Target, UPF0235 protein GGD90_000738, a bacterial protein: MAEWLDAVAGGCLLTLHIQPGAKKSEVVGVHGDALKIRLAAPPVDGRANEALIAFLATRLGLPKSALTLKSGQSSRRKRIEVSGAPADAESRLLGG
Starting binder, a nanobody (VHH) of 122 residues: QVQLQESGGGLVQAGGSLRLSCAKSGRTSSSYNTGWFRQAPGKEREFVAAIMWSDGSTNYADSVKGRFTILRDKGMNTAYLQMNSLEPEDTAVYYCAAWRLAPDPEDQEDFWGQGTQVTVSS

The two are predicted to dock like this:
């Protein structure tokens, strides 16, 4: 199991490193214990967090409300809980 | 606005079967992916199954794989969850969800049903 994806009660928890201000949103790769993601969003806390959740929801095929920002509201290091993450969540996020 | 009409819950003995329905209505509802989440007393809501409306691809939680089947009827704009080999651990309120995925967060919308109780007795 990847260091950036932890099983938790009712789902999984993602540990992410976020770089806003990109031209398009994309997964860069594993960076330390986090998954690095570039976001096509301005570096404004609310906008970046909304864009991140939408990006992840699309990659996972889930509604946005299945994803919750647990920590890192104002930080590039973010933790997001995924309610009932699909069995292939790791490959969906890494593959592309 | 999408509206969801759920049906098919109830009480069943272990080993039995139930079929849940989720009919979508409202403008653009035929473009929304559909699925089920469930919440048992004292537990967090968990994903059960989803079907992508455009291509019919499916995804299942490990705990239900092989026992549950999600199906769509595009003509009736309705999803079905066939639940076989039910166990007491499947007891929960089952919520239908419909969602549209998009690159822009403003274009992504989620809608949830009122929930349907499923109770599996030993």
């Amino acid at each position: 199991m990847a260091e950036w994806l932890d099983a938790v009660a009712g789902g999984c928890l993602l540990t992410l490193h976020i770089q806003p201000g990109a031209k398009k949103s994309e997964v860069v790769g594993v960076h330390g214990d986090a998954l690095k993601i570039r976001l096509a969003a301005p570096p404004v806390d609310g906008r970046a967090n909304e864009a991140l959740i939408a990006f992840l929801a699309t990659r996972l095929g889930l509604p946005k409300s299945a994803l919750t920002l647990k920590s890192g509201q104002s930080s590039r290091r973010k933790r997001i809980e995924v309610s009932g993450a699909p069995a292939d969540a790791e490959s969906r996020l890494l593959g592309g | 606005q999408v509206q969801l009409q759920e049906s098919g819950g109830g009480l069943v003995q272990a080993g039995g079967s139930l079929r849940l329905s989720c009919a979508k209505s409202g403008r653009t509802s035929s473009s929304y992916n559909t699925g089920w989440f469930r919440q048992a007393p004292g537990k967090e809501r968990e994903f059960v199954a989803a079907i992508m409306w455009s291509d019919g691809s499916t995804n299942y939680a490990d705990s239900v794989k092989g026992r549950f089947t999600i199906l769509r009827d595009k003509g009736m704009n309705t999803a079905y969850l066939q639940m076989n080999s039910l166990e007491p651990e499947d007891t929960a309120v089952y919520y239908c969800a419909a969602w549209r995925l998009a690159p822009d967060p403003e274009d992504q919308e989620d809608f949830w049903g009122q929930g349907t109780q499923v109770t599996v007795s030993s």

Residues are numbered sequentially along each chain as shown, not by an antibody scheme. The modelled site on the target combines a helical surface (E50, A51, A54, A57, T58, K64, S65, A66) with strand residues E81 and S83 and the loops G61-L62-P63 and G84-A85-P86. It is a mixed surface: small nonpolar patches around the alanines and P63, exposed backbone near G61 and K64, and charge from E50, K64 and E81.

The starting nanobody meets this site mainly through CDR3. W99 lies against G61, L62 and P63, and its side chain hydrogen-bonds to the backbone of G61. L101 touches T58 and G61, while P105 sits on A54 and uses its own backbone to hydrogen-bond to K64. The Q108 side chain bonds to the backbone of A54 and to T58, and its backbone bonds to K64. D110 lies against P63 and K64 and bonds to S65 and to the backbone of K64 and S65. In CDR2, N59 rests on P86. Framework residues complete the contact: F37 on P63 and A66, F47 on L62 and G84, R45 bonded to S65 and S83, and W112 bonded to S65. Framework E44 sits near E81, a pairing of like charges.

Structures and outcomes here are both computed: each verdict condenses how a prediction model sees the interface, and none is a laboratory measurement. Each candidate is compared with the working design, and replaces it only when predicted to be better.

The first candidate carries N59->D in CDR2, and its predicted affinity is about the same as that of the starting design. The asparagine rests on P86; the aspartate instead forms a salt bridge with the target's R92. The new charge attraction may simply offset the lost contact with P86. The working design keeps N59.

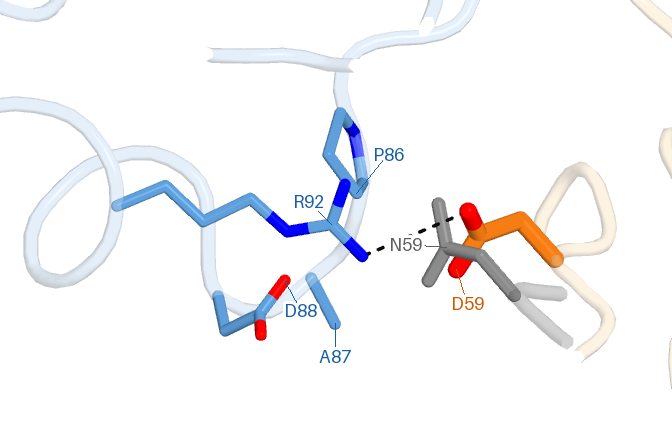
Close-up of N59->D, with the old side chain gray, the new one orange and the target's P86, A87, D88 and R92 blue. In every panel, a dashed line is a polar contact in that particular model; the text goes by what most predictions agree on, which may be fewer bonds.

The next candidate has W99->M in CDR3, and computed binding goes down sharply. Tryptophan covers G61, L62 and P63 and hydrogen-bonds to the backbone of G61. The model cannot place the methionine with confidence, so its contacts are unknown. Methionine is nonpolar but has neither the broad aromatic surface nor the hydrogen-bonding group of tryptophan, which probably matters here. W99 stays.

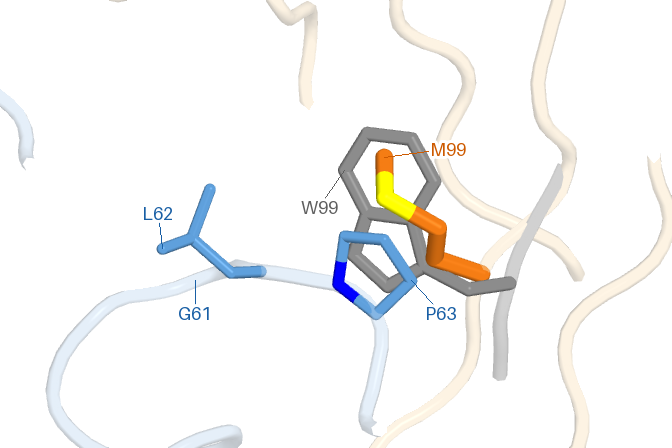
Close-up of W99->M, the variant laid onto the earlier design's pose, with G61, L62 and P63 of the target.

At the same CDR3 position, W99->H greatly underperforms the working design in silico. Histidine is aromatic and can hydrogen-bond, yet its modelled position is again too uncertain to assign contacts on G61, L62 or P63. Its ring is much smaller than tryptophan's, so size is a likely part of the problem. The substitution is not carried forward.

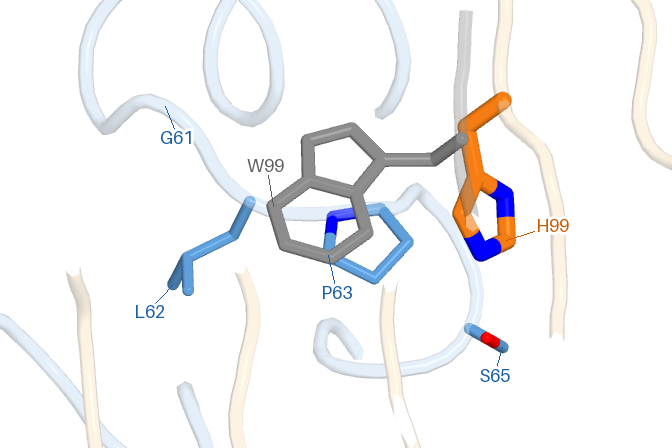
Close-up of W99->H, with G61, L62, P63 and S65 of the target.

Q108->K, near the end of CDR3, gives a candidate whose predicted affinity is lower. The glutamine side chain bonds to T58 and to the backbone of A54, and the residue's backbone bonds to K64. Lysine drops all of these, touching A57, P63 and K64 and bonding to the backbone of L62 instead. Neighbouring D110 also loses its contact with the K64 side and its bond to S65. Placing a second positive charge beside K64 is a plausible cost. Q108 is retained.

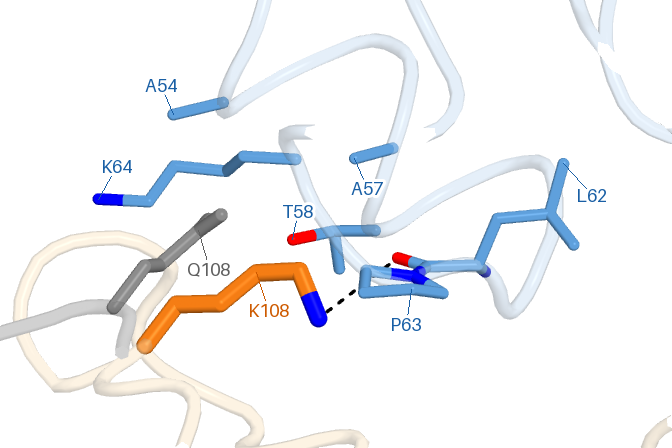
Close-up of Q108->K, with A54, A57, T58, L62, P63 and K64 of the target.

Back in CDR2, N59->V is expected to hurt binding badly. The asparagine's contact with P86 is replaced by a side chain that the model does not position reliably. Valine is nonpolar and cannot hydrogen-bond, which may suit it poorly to a neighbourhood that includes the charged R92. N59 remains in the working design.

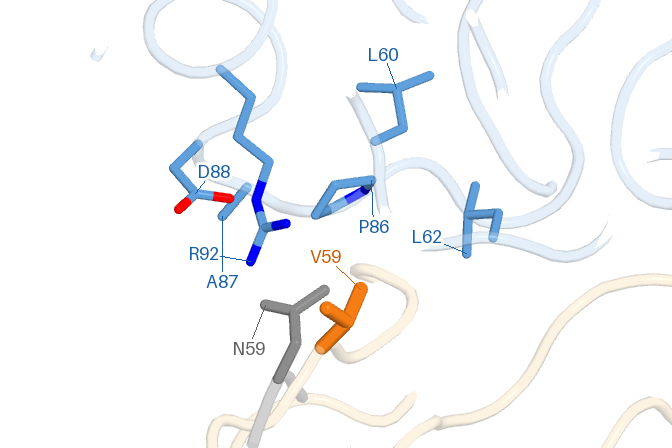
Close-up of N59->V, with L60, L62, P86, A87, D88 and R92 of the target.

A candidate with D110->G, at the end of CDR3, has much lower predicted affinity. The aspartate side chain reaches S65 and the backbone of K64 and S65, and also lies against P63 and K64. Glycine has no side chain with which to make any of these contacts, and its own placement is uncertain. Losing the acidic group is the most likely reason for the drop. The working design keeps D110.

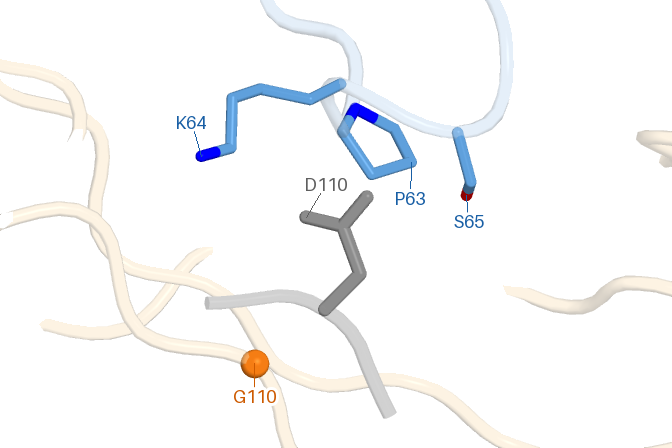
Close-up of D110->G, with P63, K64 and S65 of the target.

With N59->Y in CDR2, predicted affinity decreases. Tyrosine leaves P86 and engages R92 instead, both lying against it and hydrogen-bonding to it. On a contact list this looks like a fair exchange, but the model does not reward it; the bulk of the new ring may be a poor fit for this edge of the site. N59 is kept.

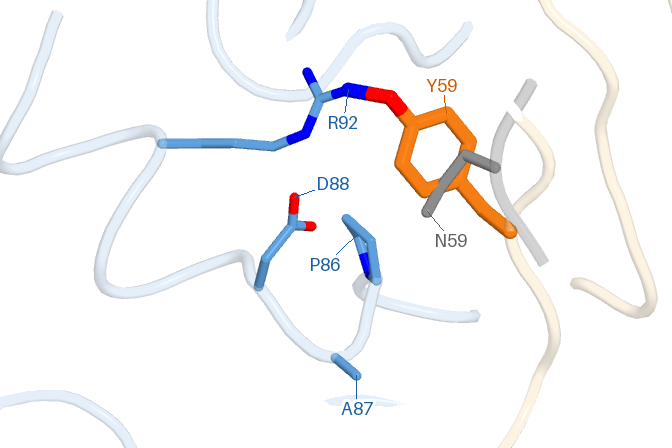
Close-up of N59->Y, with P86, A87, D88 and R92 of the target.

N59->H, at the same CDR2 position, leaves computed binding roughly level. Histidine holds the contact with P86 and adds a side-chain hydrogen bond to the backbone of G84. Elsewhere, P105 gains contact with A51, while R45 loses its backbone bond to S83. These small gains and losses may cancel out. With no predicted advantage, the histidine is not adopted.

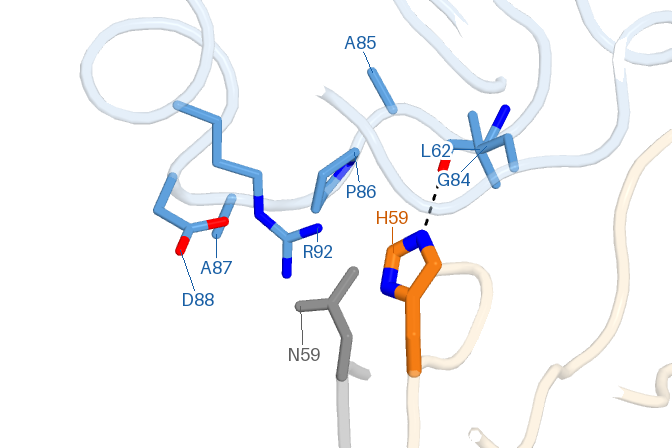
Close-up of N59->H, with L62, G84, A85, P86, A87, D88 and R92 of the target.

In CDR3, Q108->E underperforms in silico. The backbone bond to K64 survives, but the side chain no longer bonds to T58 or to the backbone of A54, and the contacts with A54 and K64 disappear. D110 also loses its contact with K64. Glutamate is nearly the same size as glutamine, so the change from a neutral amide to a charged acid is the likelier cause, even with a lysine nearby. Q108 stays.

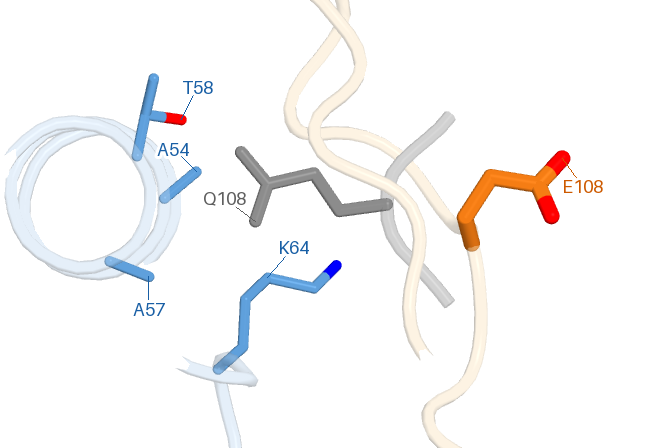
Close-up of Q108->E, with A54, A57, T58 and K64 of the target.

The substitution D110->T, again at the end of CDR3, is expected to hurt. Aspartate's bonds to S65 and to the backbone of K64 and S65 have no reliable replacement, because the threonine is not confidently placed. Threonine can hydrogen-bond but carries no negative charge, which may explain why it cannot stand in for an acid beside K64. D110 is carried on.

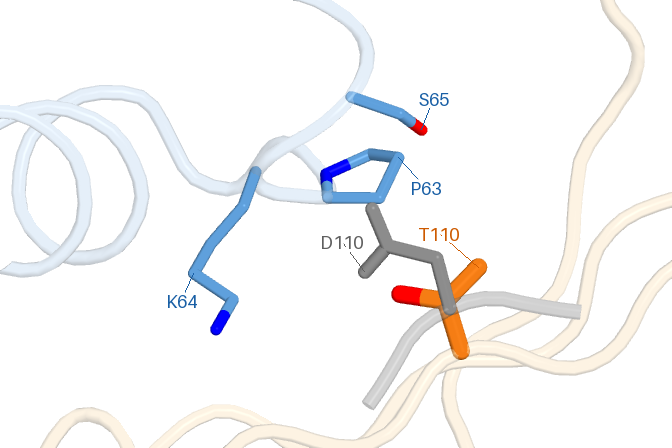
Close-up of D110->T, with P63, K64 and S65 of the target.

Further up CDR3, A102->V lowers the predicted affinity. Residue 102 makes only marginal contact with T58 both before and after the change. At a distance, N59 gains a side-chain bond to the backbone of G84 and R45 loses its backbone bond to S83. The contacts do not clearly account for the result, though the extra bulk of valine may disturb the loop. A102 remains.

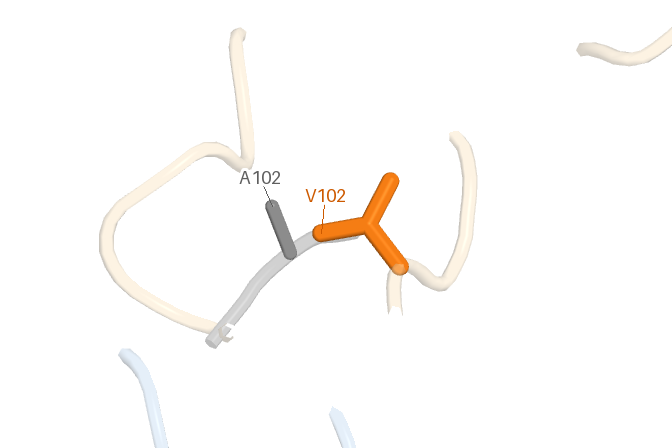
Close-up of A102->V; no target residue is close enough to be drawn.

D110->E yields a candidate with higher predicted affinity. Glutamate keeps the acid and its bonds to S65 and to the backbone of K64 and S65, along with the contact on P63. It gives up the contact with K64, and Q108 loses its backbone bond to that residue. The contact list therefore shows no gain that would explain the improvement; the longer side chain may let the same charge sit more favourably, but that is a guess. E110 enters the working design, and later candidates are built on it.

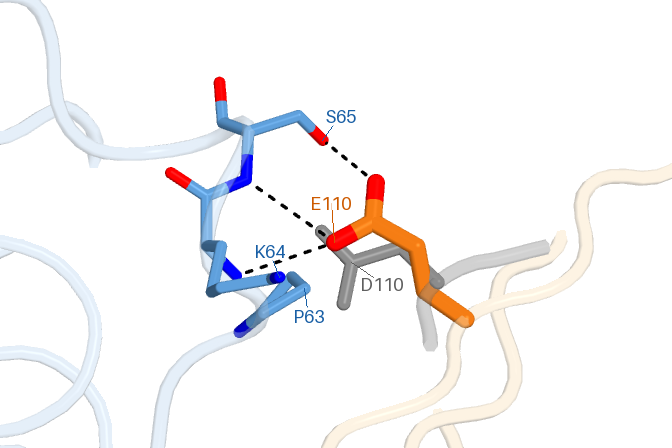
Close-up of D110->E, with P63, K64 and S65 of the target.

On this updated design, P105->Q in CDR3 brings predicted affinity down. Proline sits on A54 while its backbone bonds to K64. Glutamine reaches both A51 and A54 but loses the K64 bond. A polar, flexible side chain is probably a weaker partner for these small nonpolar alanines than compact proline. P105 is kept.

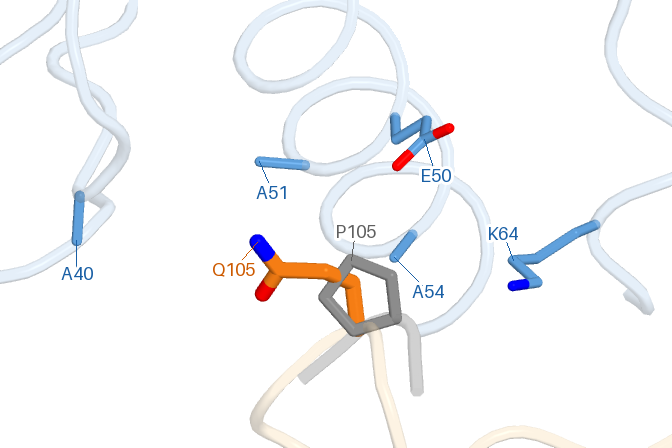
Close-up of P105->Q, with A40, E50, A51, A54 and K64 of the target.

L101->W, also in CDR3, causes a large fall in computed binding. Leucine touches T58 and G61; tryptophan keeps only T58. The disturbance spreads: W99 loses its bond to the backbone of G61, A102 its backbone bond to T58, and Q108 its bond to the backbone of A54. The much larger ring is probably too big for this spot and pushes the loop out of register. L101 stays in place.

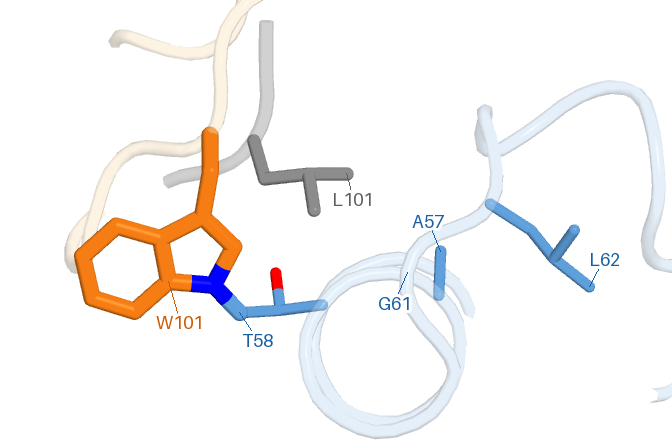
Close-up of L101->W, with A57, T58, G61 and L62 of the target.

For P103->V, predicted affinity is essentially unchanged. Neither proline nor valine makes a lasting contact with the target from this CDR3 position, which fits the flat result. P105 does lose its backbone bond to K64, so that bond may carry little weight in the prediction. The working design retains P103.

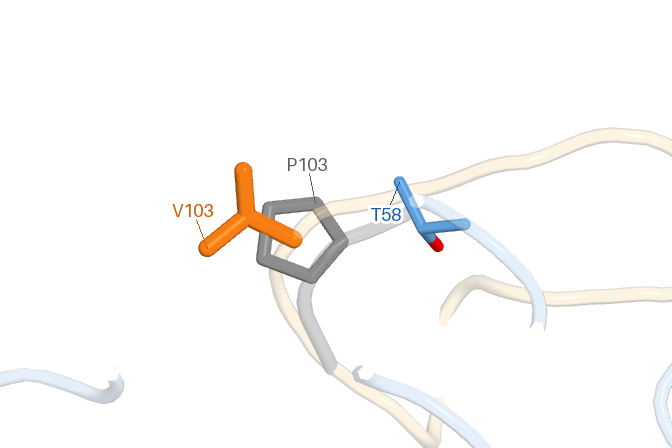
Close-up of P103->V, with T58 of the target.

W99->N puts a small polar side chain in CDR3, and predicted affinity is far lower. In the working design the tryptophan lies on L62 and P63 and bonds to the backbone of G61. Asparagine can hydrogen-bond, but it has no confident placement and little surface to offer the nonpolar L62 and P63. Polarity without size does not appear to be enough. W99 is retained.

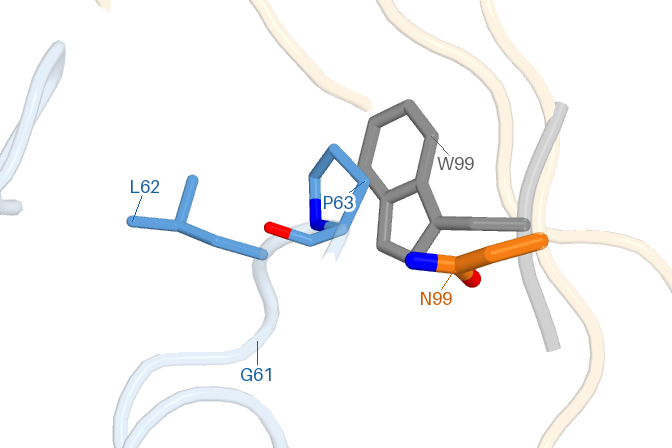
Close-up of W99->N, the variant laid onto the earlier design's pose, with G61, L62 and P63 of the target.

P105->K, in CDR3, is another candidate whose computed binding goes down. Proline's contact with A54 shrinks to a marginal one, and the backbone bond to K64 is lost. Lysine brings a positive charge close to the target's own K64, and that repulsion is a reasonable explanation. P105 remains.

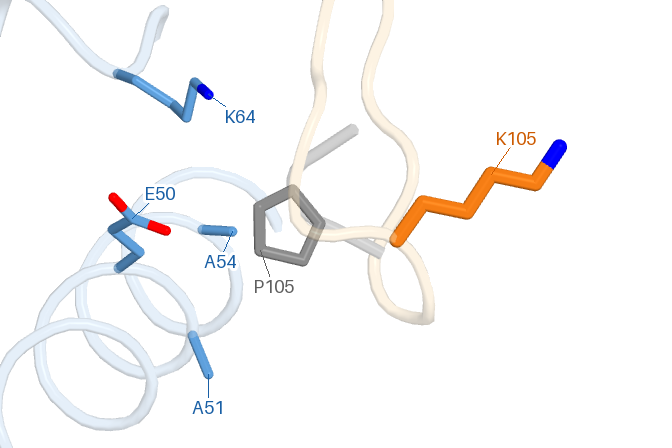
Close-up of P105->K, with E50, A51, A54 and K64 of the target.

With W99->L in CDR3, the candidate falls far short of the working design in silico. Leucine is nonpolar, as L62 and P63 might seem to invite, but the model finds no dependable position for it. It also cannot replace the side-chain bond to the backbone of G61. Greasiness alone seems insufficient here, and W99 is kept.

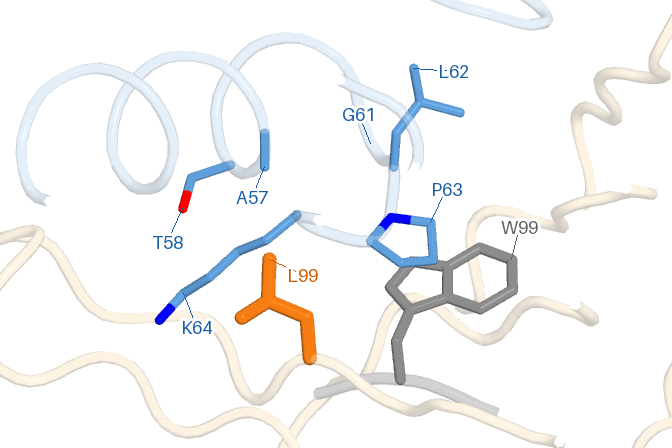
Close-up of W99->L, with A57, T58, G61, L62, P63 and K64 of the target.

A102->G, in CDR3, raises predicted affinity above that of the working design. The one listed contact, a backbone bond to T58, is the same before and after, so the contacts do not explain the gain. Glycine is smaller and more flexible than alanine, which may let the loop settle more easily against the target. G102 joins E110 in the working design.

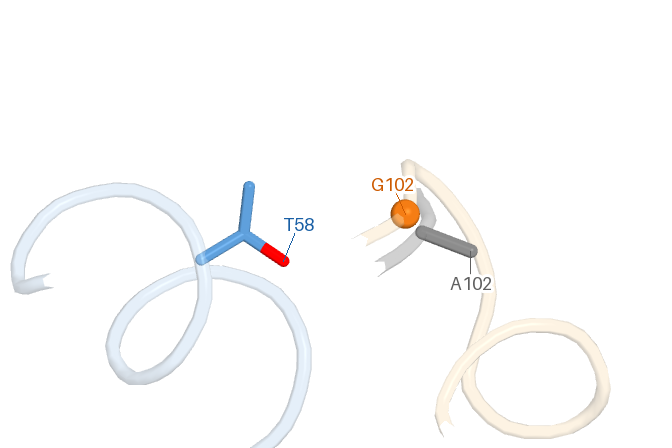
Close-up of A102->G, with T58 of the target.

The best design overall is therefore the starting nanobody with A102->G/D110->E, and its predicted affinity is much higher than the starting design's: QVQLQESGGGLVQAGGSLRLSCAKSGRTSSSYNTGWFRQAPGKEREFVAAIMWSDGSTNYADSVKGRFTILRDKGMNTAYLQMNSLEPEDTAVYYCAAWRLGPDPEDQEEFWGQGTQVTVSS

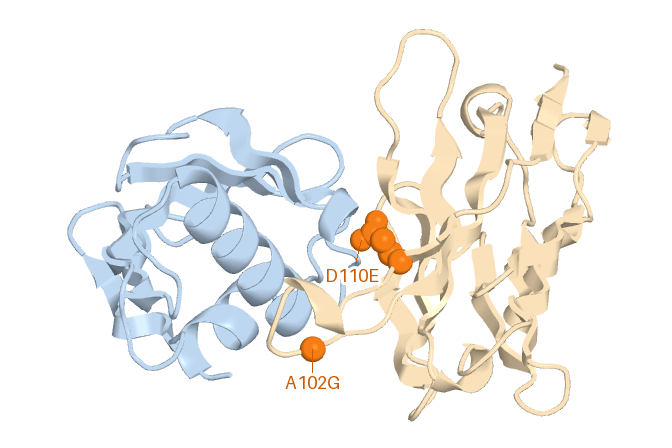
The whole final complex, with the target pale blue, the binder pale orange and the side chains that differ from the start, at positions 102 and 110, as orange spheres.

The interface of this design is modelled with moderate confidence. W99, L101, P105, Q108 and E110 hold the helical surface and the loop at G61 to P63, while N59 now bonds to the backbone of G84 and still rests on P86.

Taken together, the predictions favor a binder that anchors itself through CDR3. Position 99 wants tryptophan: methionine, leucine, histidine and asparagine all fall far behind, which suggests that broad aromatic surface and a hydrogen bond to G61 are needed together. Position 110 wants an acid facing K64 and S65, with glutamate preferred to aspartate, threonine worse and glycine much worse. Position 108 favors the neutral amide of glutamine, which serves A54 and T58 better than either a positive or a negative charge.

Around these anchors, shape seems to matter. Leucine at 101 is strongly preferred to tryptophan, and compact proline at 105 to glutamine or lysine. Position 102 appears to favor the smallest residue, since glycine helps and valine hurts, although the two were compared in different backgrounds and the contacts do not show why. Position 103 looks tolerant of the one change made there.

In CDR2, position 59 accepts asparagine, aspartate or histidine about equally. Tyrosine is worse and valine much worse, so reaching R92 is not a dependable route to improvement. In short, the predictions favor keeping the tryptophan, the acid and the amide, keeping the loop between them slim, and avoiding added positive charge near K64 or extra bulk at 101 and 102.